# Redesigning a nanobody against an Acinetobacter Arm DNA-binding domain-containing protein

The target, an Arm DNA-binding domain-containing protein from Acinetobacter: MAKQSNKLTAKTVKNLEFDENKSNKYSDGGGLYLFTHKNGSKYWRMDYRRPITQKRNTLALGTYPQITLEQARIKRDEVKKM

The starting nanobody, numbered sequentially: EVQLVESGGGLVQPGGSLRLSCAASGFTYRRYIIAWFRQAPGKEREGVSGIFVSVQVTYYADSVKGRFTISSDNAKNTVYLQMNSLRPEDTAVYYCARTAKRGRMGLDESYFAYWGKGTLVTVSS

Structure prediction before any mutation:
Amino acid sequence: MAKQSNKLTAKTVKNLEFDENKSNKYSDGGGLYLFTHKNGSKYWRMDYRRPITQKRNTLALGTYPQITLEQARIKRDEVKKM
Amino acid sequence: EVQLVESGGGLVQPGGSLRLSCAASGFTYRRYIIAWFRQAPGKEREGVSGIFVSVQVTYYADSVKGRFTISSDNAKNTVYLQMNSLRPEDTAVYYCARTAKRGRMGLDESYFAYWGKGTLVTVSS
């Protein structure tokens, strides 16, 4: 099963905004997504599963635009090397 | 060799804030996770927050999300825990810990090989 990464573009990320009718999670692939918050902020996140409890938790990679799409991808790749 | 020294604990009223520091020394590898754990009287030690220091990726236990912020100053080899909106149930000895040579994401105590001696935080009126 092929999984695509690097799905977002800088233009898309700039223009994405909160929409109360959507999940507000926009995947770039490899577990990385942009989350558009109702407060107007955009956060880079990944989910991970705790190995024993199987509960999910969220990794915070930073806030757009302080953390760019390219910087978020670097962080994703470093996390996945673990 | 590897040393982790916590500081910044103390007595604070509910609703107050404290910042804990974890001064780390004896290692230069940046693939480690440094995390805060806490142990309240009569309870098991539980994970609070962690940071993958090389890329400053952070995560939190559900009980502290939105109130606590973990950060690092890699030039100073120091990790901080900013604790806001403190509650009596946050009263505990807080420990700084670092993973073994290769880290894992998570707050499972078994992932962490090096531990500080702890700093006491008391939240009481």

All structures and substitution effects here were inferred by computational prediction, not measured.

## Round 1: Ile33Thr, Ala100Gly, Met105Phe

The binder received threonine in place of Ile33, glycine in place of Ala100 and phenylalanine in place of Met105. Ile33 had rested against target Met82, and Met105 against target Leu59, Val79 and Met82. Ala100 had no stable contact.

Basically, the trio pushed predicted binding sharply downward. No reliable pose emerged, leaving the cause unclear, and the starting design remained the baseline.

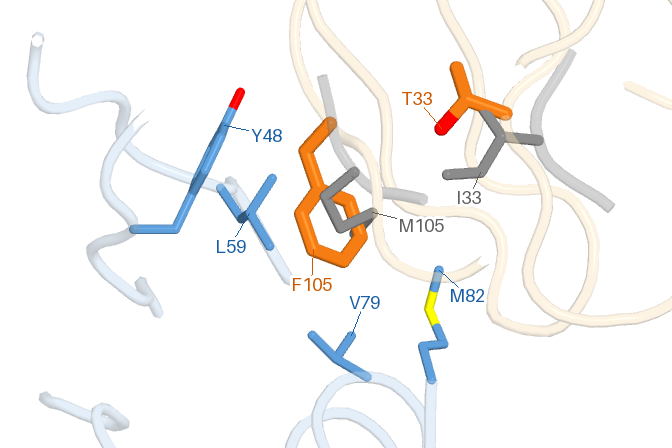
Met105Phe and Ile33Thr near target Leu59, Val79 and Met82, with old side chains gray, new ones orange and target residues blue. Here and below, any dashes link polar atoms that lie close in one sampled model; the text counts only contacts that most of the models share.

## Round 2: Ser54Arg, Val55Ile, Met105Phe

This round put arginine in place of Ser54, isoleucine in place of Val55 and phenylalanine in place of Met105. Ser54 had no lasting contact, while Val55 lay against target Lys75 and Glu78, its backbone hydrogen-bonded to Lys75. Met105 covered the target's hydrophobic patch.

Versus the baseline, this variant was predicted to be the stronger binder, and it became the new baseline. Arg54 formed a salt bridge with target Glu78, as did binder Asp62 with target Arg50, while Ile55 and Phe105 kept their predecessors' contacts. Charge pairing plausibly helped, though no substitution was tested alone.

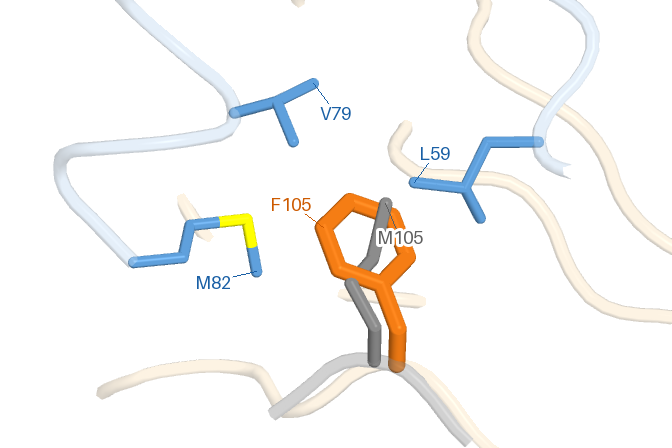
Met105Phe beside target Leu59, Val79 and Met82.

## Round 3: Phe52Val, Ile55Met, Tyr59Phe

CDR2 took valine in place of Phe52, methionine in place of Ile55 and phenylalanine in place of Tyr59. On the target, Phe52 had touched Met82, Ile55 had met Lys75 and Glu78, and Tyr59 had leaned on Tyr48 and Leu59.

Relative to the baseline, the set seemed to disfavor the modelled complex and was dropped. Val52 only grazed Met82, Met55 shifted its packing from Lys75 to Val79, and Phe59 lost Tyr48. Thinner packing may explain the decline.

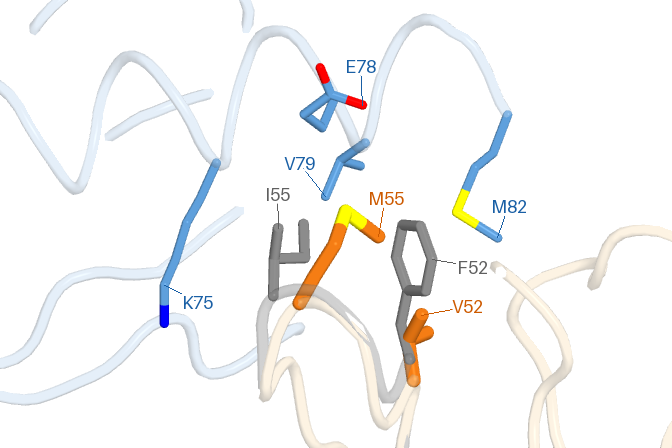
Ile55Met and Phe52Val near target Lys75, Glu78, Val79 and Met82.

## Round 4: Tyr59Leu, Arg102Lys, Gly103Ile, Phe105Gly

Here the binder had leucine in place of Tyr59, lysine in place of Arg102, isoleucine in place of Gly103 and glycine in place of Phe105. Both aromatics had packed around target Leu59, while Arg102 and Gly103 merely brushed target Lys81 and Met82, respectively.

Put simply, the binder was expected to stick far less tightly, so the baseline stayed. No dependable pose was found. Removing both rings probably left the hydrophobic patch poorly covered.

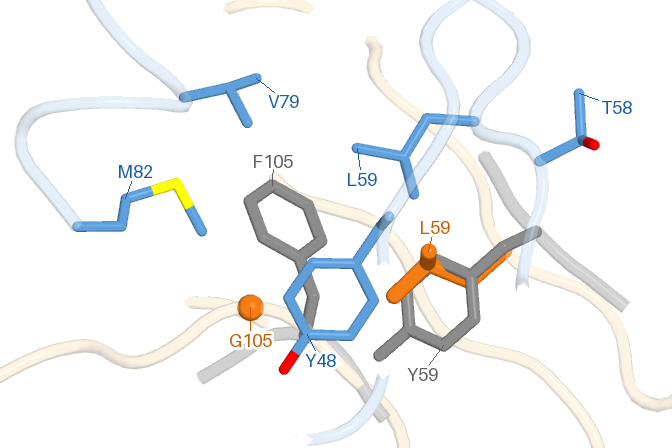
Phe105Gly and Tyr59Leu near target Tyr48, Leu59, Val79 and Met82.

## Round 5: Arg31Thr, Arg54Lys, Arg102Lys, Gly103Arg

This variant carried threonine in place of Arg31, lysine in place of both Arg54 and Arg102, and arginine in place of Gly103. Arg54 had paired with target Glu78; the others only skimmed the target's end.

Bearing these substitutions, the binder had about the same predicted strength, and the baseline stood. Lys54 preserved the salt bridge, suggesting that either positive side chain can serve. Arg103 gained packing on target Met82 while binder Ile33 lost it.

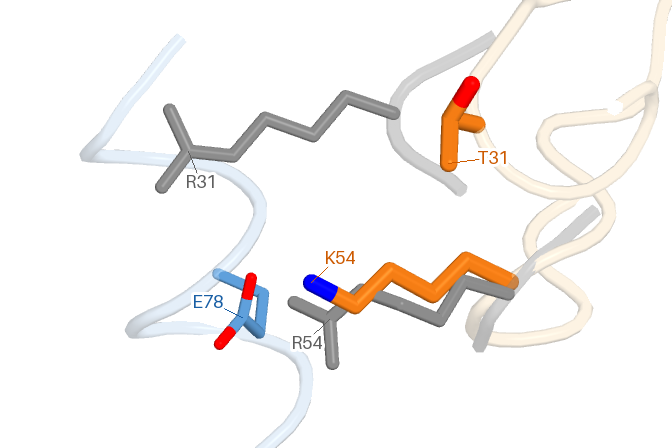
Arg54Lys and Arg31Thr, shown with target Glu78.

## Round 6: Ile55Glu, Tyr59Asn

Next came glutamate in place of Ile55, which had contacted target Lys75 and Glu78, and asparagine in place of Tyr59, which had contacted target Tyr48 and Leu59.

In predicted binding, the advantage went heavily to the baseline. The variant had no trustworthy pose. Glu55 may have been repelled by Glu78, and small, polar asparagine would poorly replace a ring's packing.

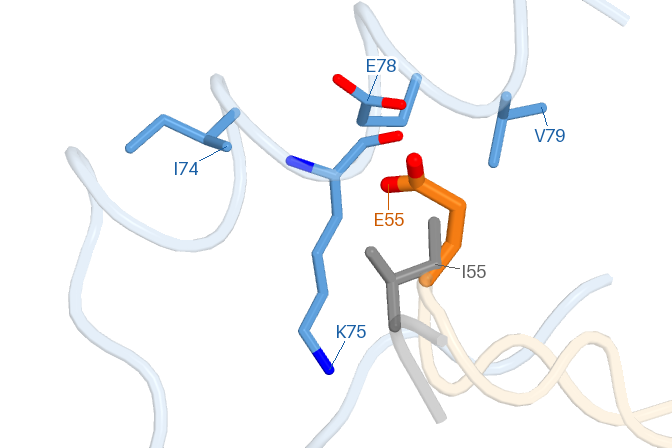
Ile55Glu near target Lys75, Glu78 and Val79, with the variant laid onto the baseline's pose.

## Round 7: Val57Trp, Thr58Ile

The binder got tryptophan in place of Val57 and isoleucine in place of Thr58. Val57 had nestled among target Leu59, Leu61 and Val79, and Thr58 shared a backbone hydrogen bond with target Ala60.

The pair drove predicted binding steeply down and was discarded. The model settled on no convincing pose. Tryptophan may have been too bulky to let the neighboring backbones meet.

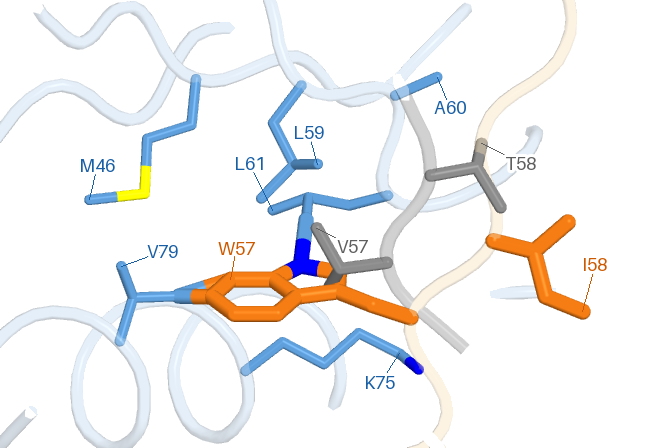
Val57Trp and Thr58Ile near target Leu59, Ala60, Leu61 and Val79.

## Round 8: Tyr59His, Phe105Leu

This round put histidine in place of Tyr59 and leucine in place of Phe105. Together, the old rings had covered target Tyr48, Leu59, Val79 and Met82.

Against the baseline, the variant was probably a much weaker binder, and it was set aside. Its pose was unresolved, but smaller side chains plausibly covered too little of that surface.

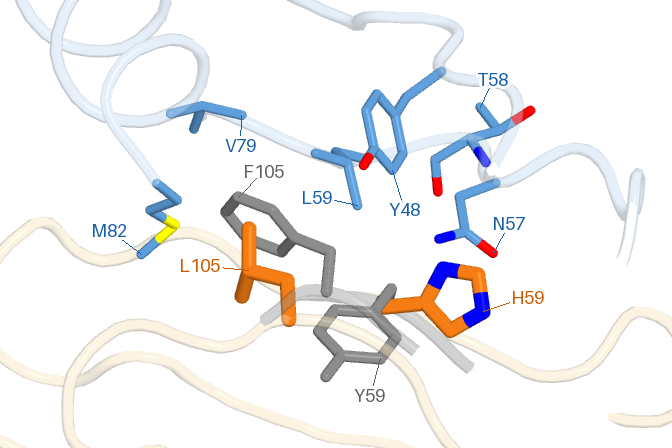
Phe105Leu and Tyr59His near target Tyr48, Leu59, Val79 and Met82.

## Round 9: Arg54Ser, Tyr59Leu, Gly106Leu

The substitutions were serine in place of Arg54 and leucine in place of both Tyr59 and Gly106. Arg54 had bridged to target Glu78, Tyr59 had packed on target Tyr48 and Leu59, and Gly106 had grazed Tyr48.

The combination appeared to strongly disfavor the predicted complex and was not kept. Leu106 reached target Tyr48 and Arg50, but the salt bridges to Glu78 and Arg50 vanished, along with binder Tyr60's backbone hydrogen bond to target Asn57. Those polar losses likely outweighed the added packing.

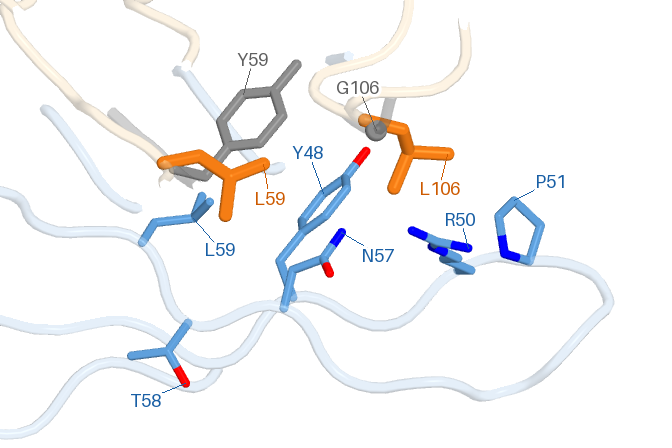
Tyr59Leu and Gly106Leu near target Tyr48, Arg50, Asn57 and Leu59.

## Round 10: Tyr111Leu, Ala113Gly

CDR3 received leucine in place of Tyr111, which had only brushed target Pro51, and glycine in place of Ala113, which had no stable contact.

The binder was now expected to stick more tightly, and it became the baseline. Leu111 packed on target Pro51 and Ile52, while Gly113 stayed out of contact. Binder Arg104, Phe105 and Leu107 gained target Pro51, Tyr48 and Arg50, respectively, although some CDR1 and CDR2 packing faded. Together, the substitutions may have seated CDR3 closer to the target's loop.

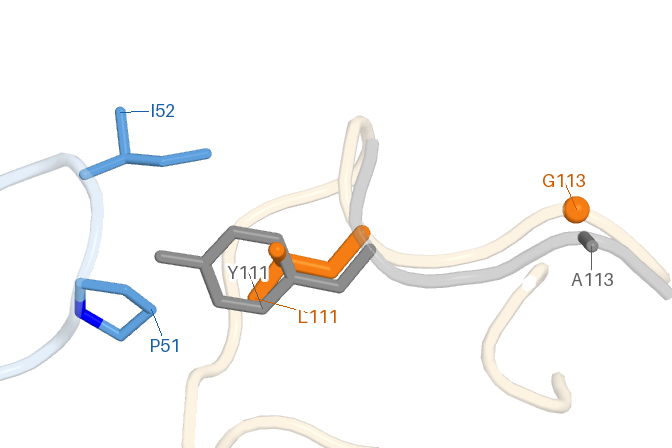
Tyr111Leu and Ala113Gly near target Pro51 and Ile52.

## Round 11: Ile33Thr, Ile34Met, Arg104Leu

This variant had threonine in place of Ile33, methionine in place of Ile34 and leucine in place of Arg104. Ile33 had skimmed target Met82, Ile34 had no steady partner, and Arg104 had rested on target Pro51.

With these substitutions, the binder was modelled to bind far less strongly, and the baseline held. None of the new residues kept a stable contact. Losing Pro51 may have contributed, but hardly explains so large a drop.

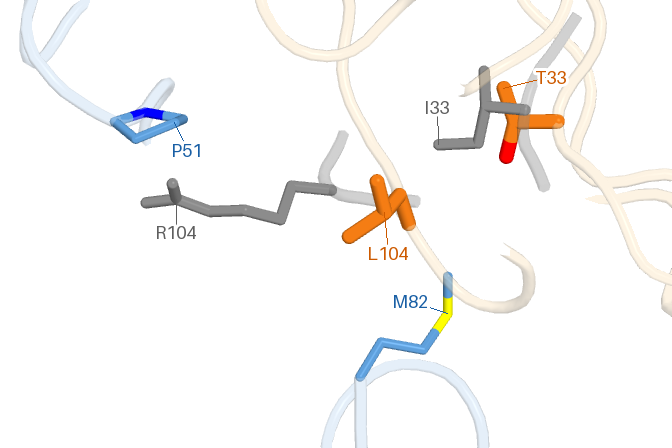
Arg104Leu and Ile33Thr, shown with target Pro51 and Met82.

## Round 12: Arg30Ser, Ile34Met, Arg104Leu

The binder took serine in place of Arg30, methionine in place of Ile34 and leucine in place of Arg104. Only Arg104 had a steady partner, target Pro51.

The predicted advantage lay with the baseline, which stayed. Leu104 again left Pro51, this time just grazing target Met82. The milder decline than in round 11 hinted that Thr33 was costly, although position 30 also differed.

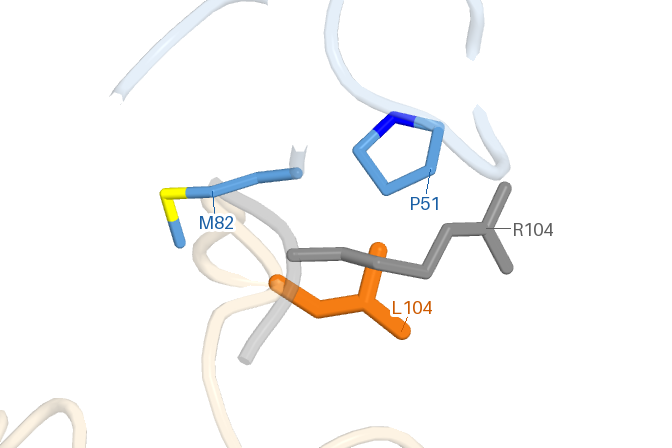
Arg104Leu, shown with target Pro51 and Met82.

## Round 13: Arg31Tyr, Gly106Arg, Leu107Phe

This round put tyrosine in place of Arg31, arginine in place of Gly106 and phenylalanine in place of Leu107. Arg31 had no lasting contact, Gly106 skirted target Tyr48, Arg50 and Pro51, and Leu107 lay against Arg50.

These substitutions sent predicted binding far lower and were dropped. No reliable pose emerged. Extra bulk and positive charge beside target Arg50 may have dislodged CDR3.

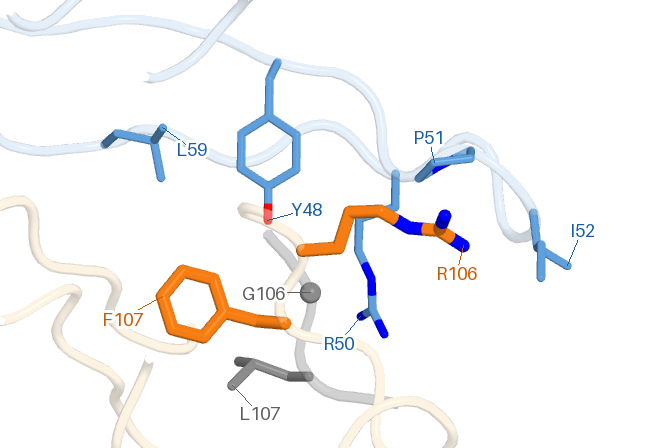
Leu107Phe and Gly106Arg near target Tyr48, Arg50 and Pro51.

## Round 14: Arg31His, Ile33Leu, Thr58Gly, Phe105Leu

The variant carried histidine in place of Arg31, glycine in place of Thr58, and leucine in place of both Ile33 and Phe105. Arg31 had no steady partner. On the target, Ile33 had brushed Met82, Thr58 had bonded to Ala60's backbone, and Phe105 had spanned Tyr48, Leu59, Val79 and Met82.

Versus the baseline, this was predicted to be a much weaker binder, and it was not kept. Gly58 retained the backbone bond, and binder Asp108 gained hydrogen bonds to the target's loop. However, Leu105 lost target Leu59 and Val79, again suggesting that leucine covers too little.

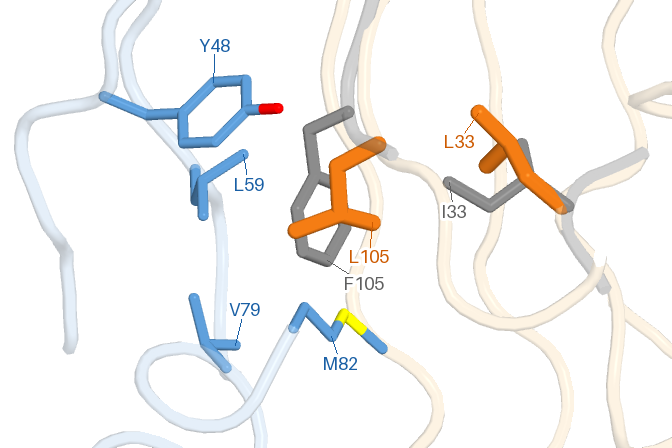
Phe105Leu and Ile33Leu near target Tyr48, Leu59, Val79 and Met82.

## Round 15: Phe52Ile, Val53Ile, Arg102Pro, Asp108Glu

The binder received isoleucine in place of both Phe52 and Val53, proline in place of Arg102 and glutamate in place of Asp108. Phe52 had touched target Met82 and Asp108 target Ile52; the others had no stable contacts.

The set seemed to favor the modelled complex and became the baseline. Binder Ile52 still packed on Met82, Pro102 grazed it, and Ile53 stayed clear. Glu108 lay along target Arg50 through Thr53, hydrogen-bonding to Thr53 and to the backbones of Ile52 and Thr53. Its longer reach is a plausible, though untested, explanation.

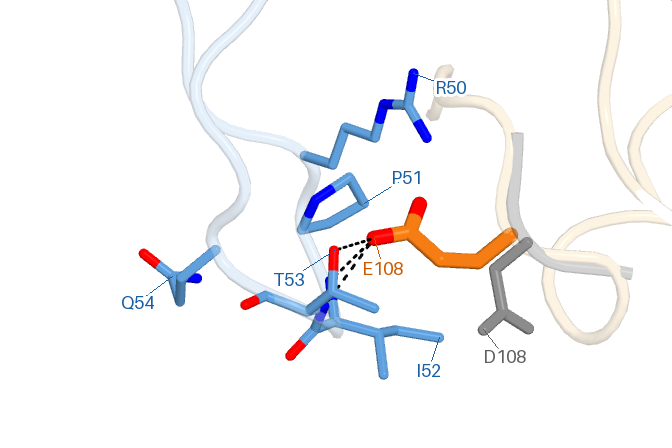
Asp108Glu beside target Arg50, Pro51, Ile52 and Thr53.

## Round 16: Ile33Val, Val57Met, Gly103Met

This variant had valine in place of Ile33 and methionine in place of both Val57 and Gly103. Ile33 and Gly103 had lightly touched target Met82, while Val57 sat among target Leu59, Leu61 and Lys75.

The binder was expected to stick far less tightly, and the baseline stood. Val33 lost Met82, Met103 packed against it, and Met57 traded Lys75 for Val79. These shifts do not readily explain the drop, though crowding at position 57 is possible.

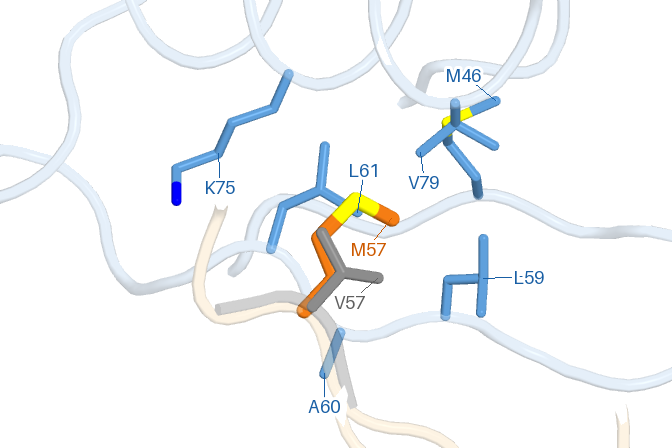
Val57Met near target Leu59, Leu61, Lys75 and Val79.

## What this target wants from a binder

The best design combined the substitutions from rounds 2, 10 and 15, and was predicted to bind far better than the start, with a confidently modelled interface: EVQLVESGGGLVQPGGSLRLSCAASGFTYRRYIIAWFRQAPGKEREGVSGIIIRIQVTYYADSVKGRFTISSDNAKNTVYLQMNSLRPEDTAVYYCARTAKPGRFGLEESLFGYWGKGTLVTVSS

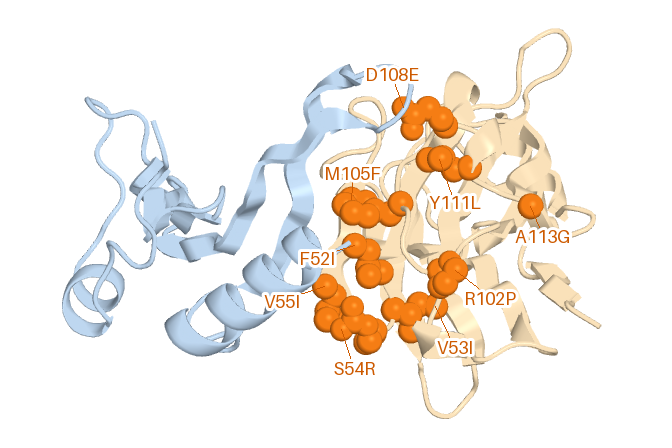
The final complex, with the target pale blue, the binder pale orange and side chains that differ from the start as orange spheres.

The predictions favor hydrophobic coverage of target Tyr48, Leu59, Leu61, Val79 and Met82, supplied by aromatic Tyr59 and Phe105, compact Val57, and isoleucine or phenylalanine at binder position 52. Beside that patch, they favor a positive residue at 54 facing target Glu78, and isoleucine at 55. The backbones of binder residues 55, 58 and 60 hydrogen-bond to target Lys75, Ala60 and Asn57, respectively. Along the target's Arg50 to Thr53 stretch, they favor leucines at 107 and 111, with glutamate at 108 supplying hydrogen bonds.

The predictions argue against shrinking the rings at 59 and 105, enlarging 57 or 106, placing an acid at 55, or replacing Ile33 or Arg104. Because substitutions always came in groups, these preferences remain inferences.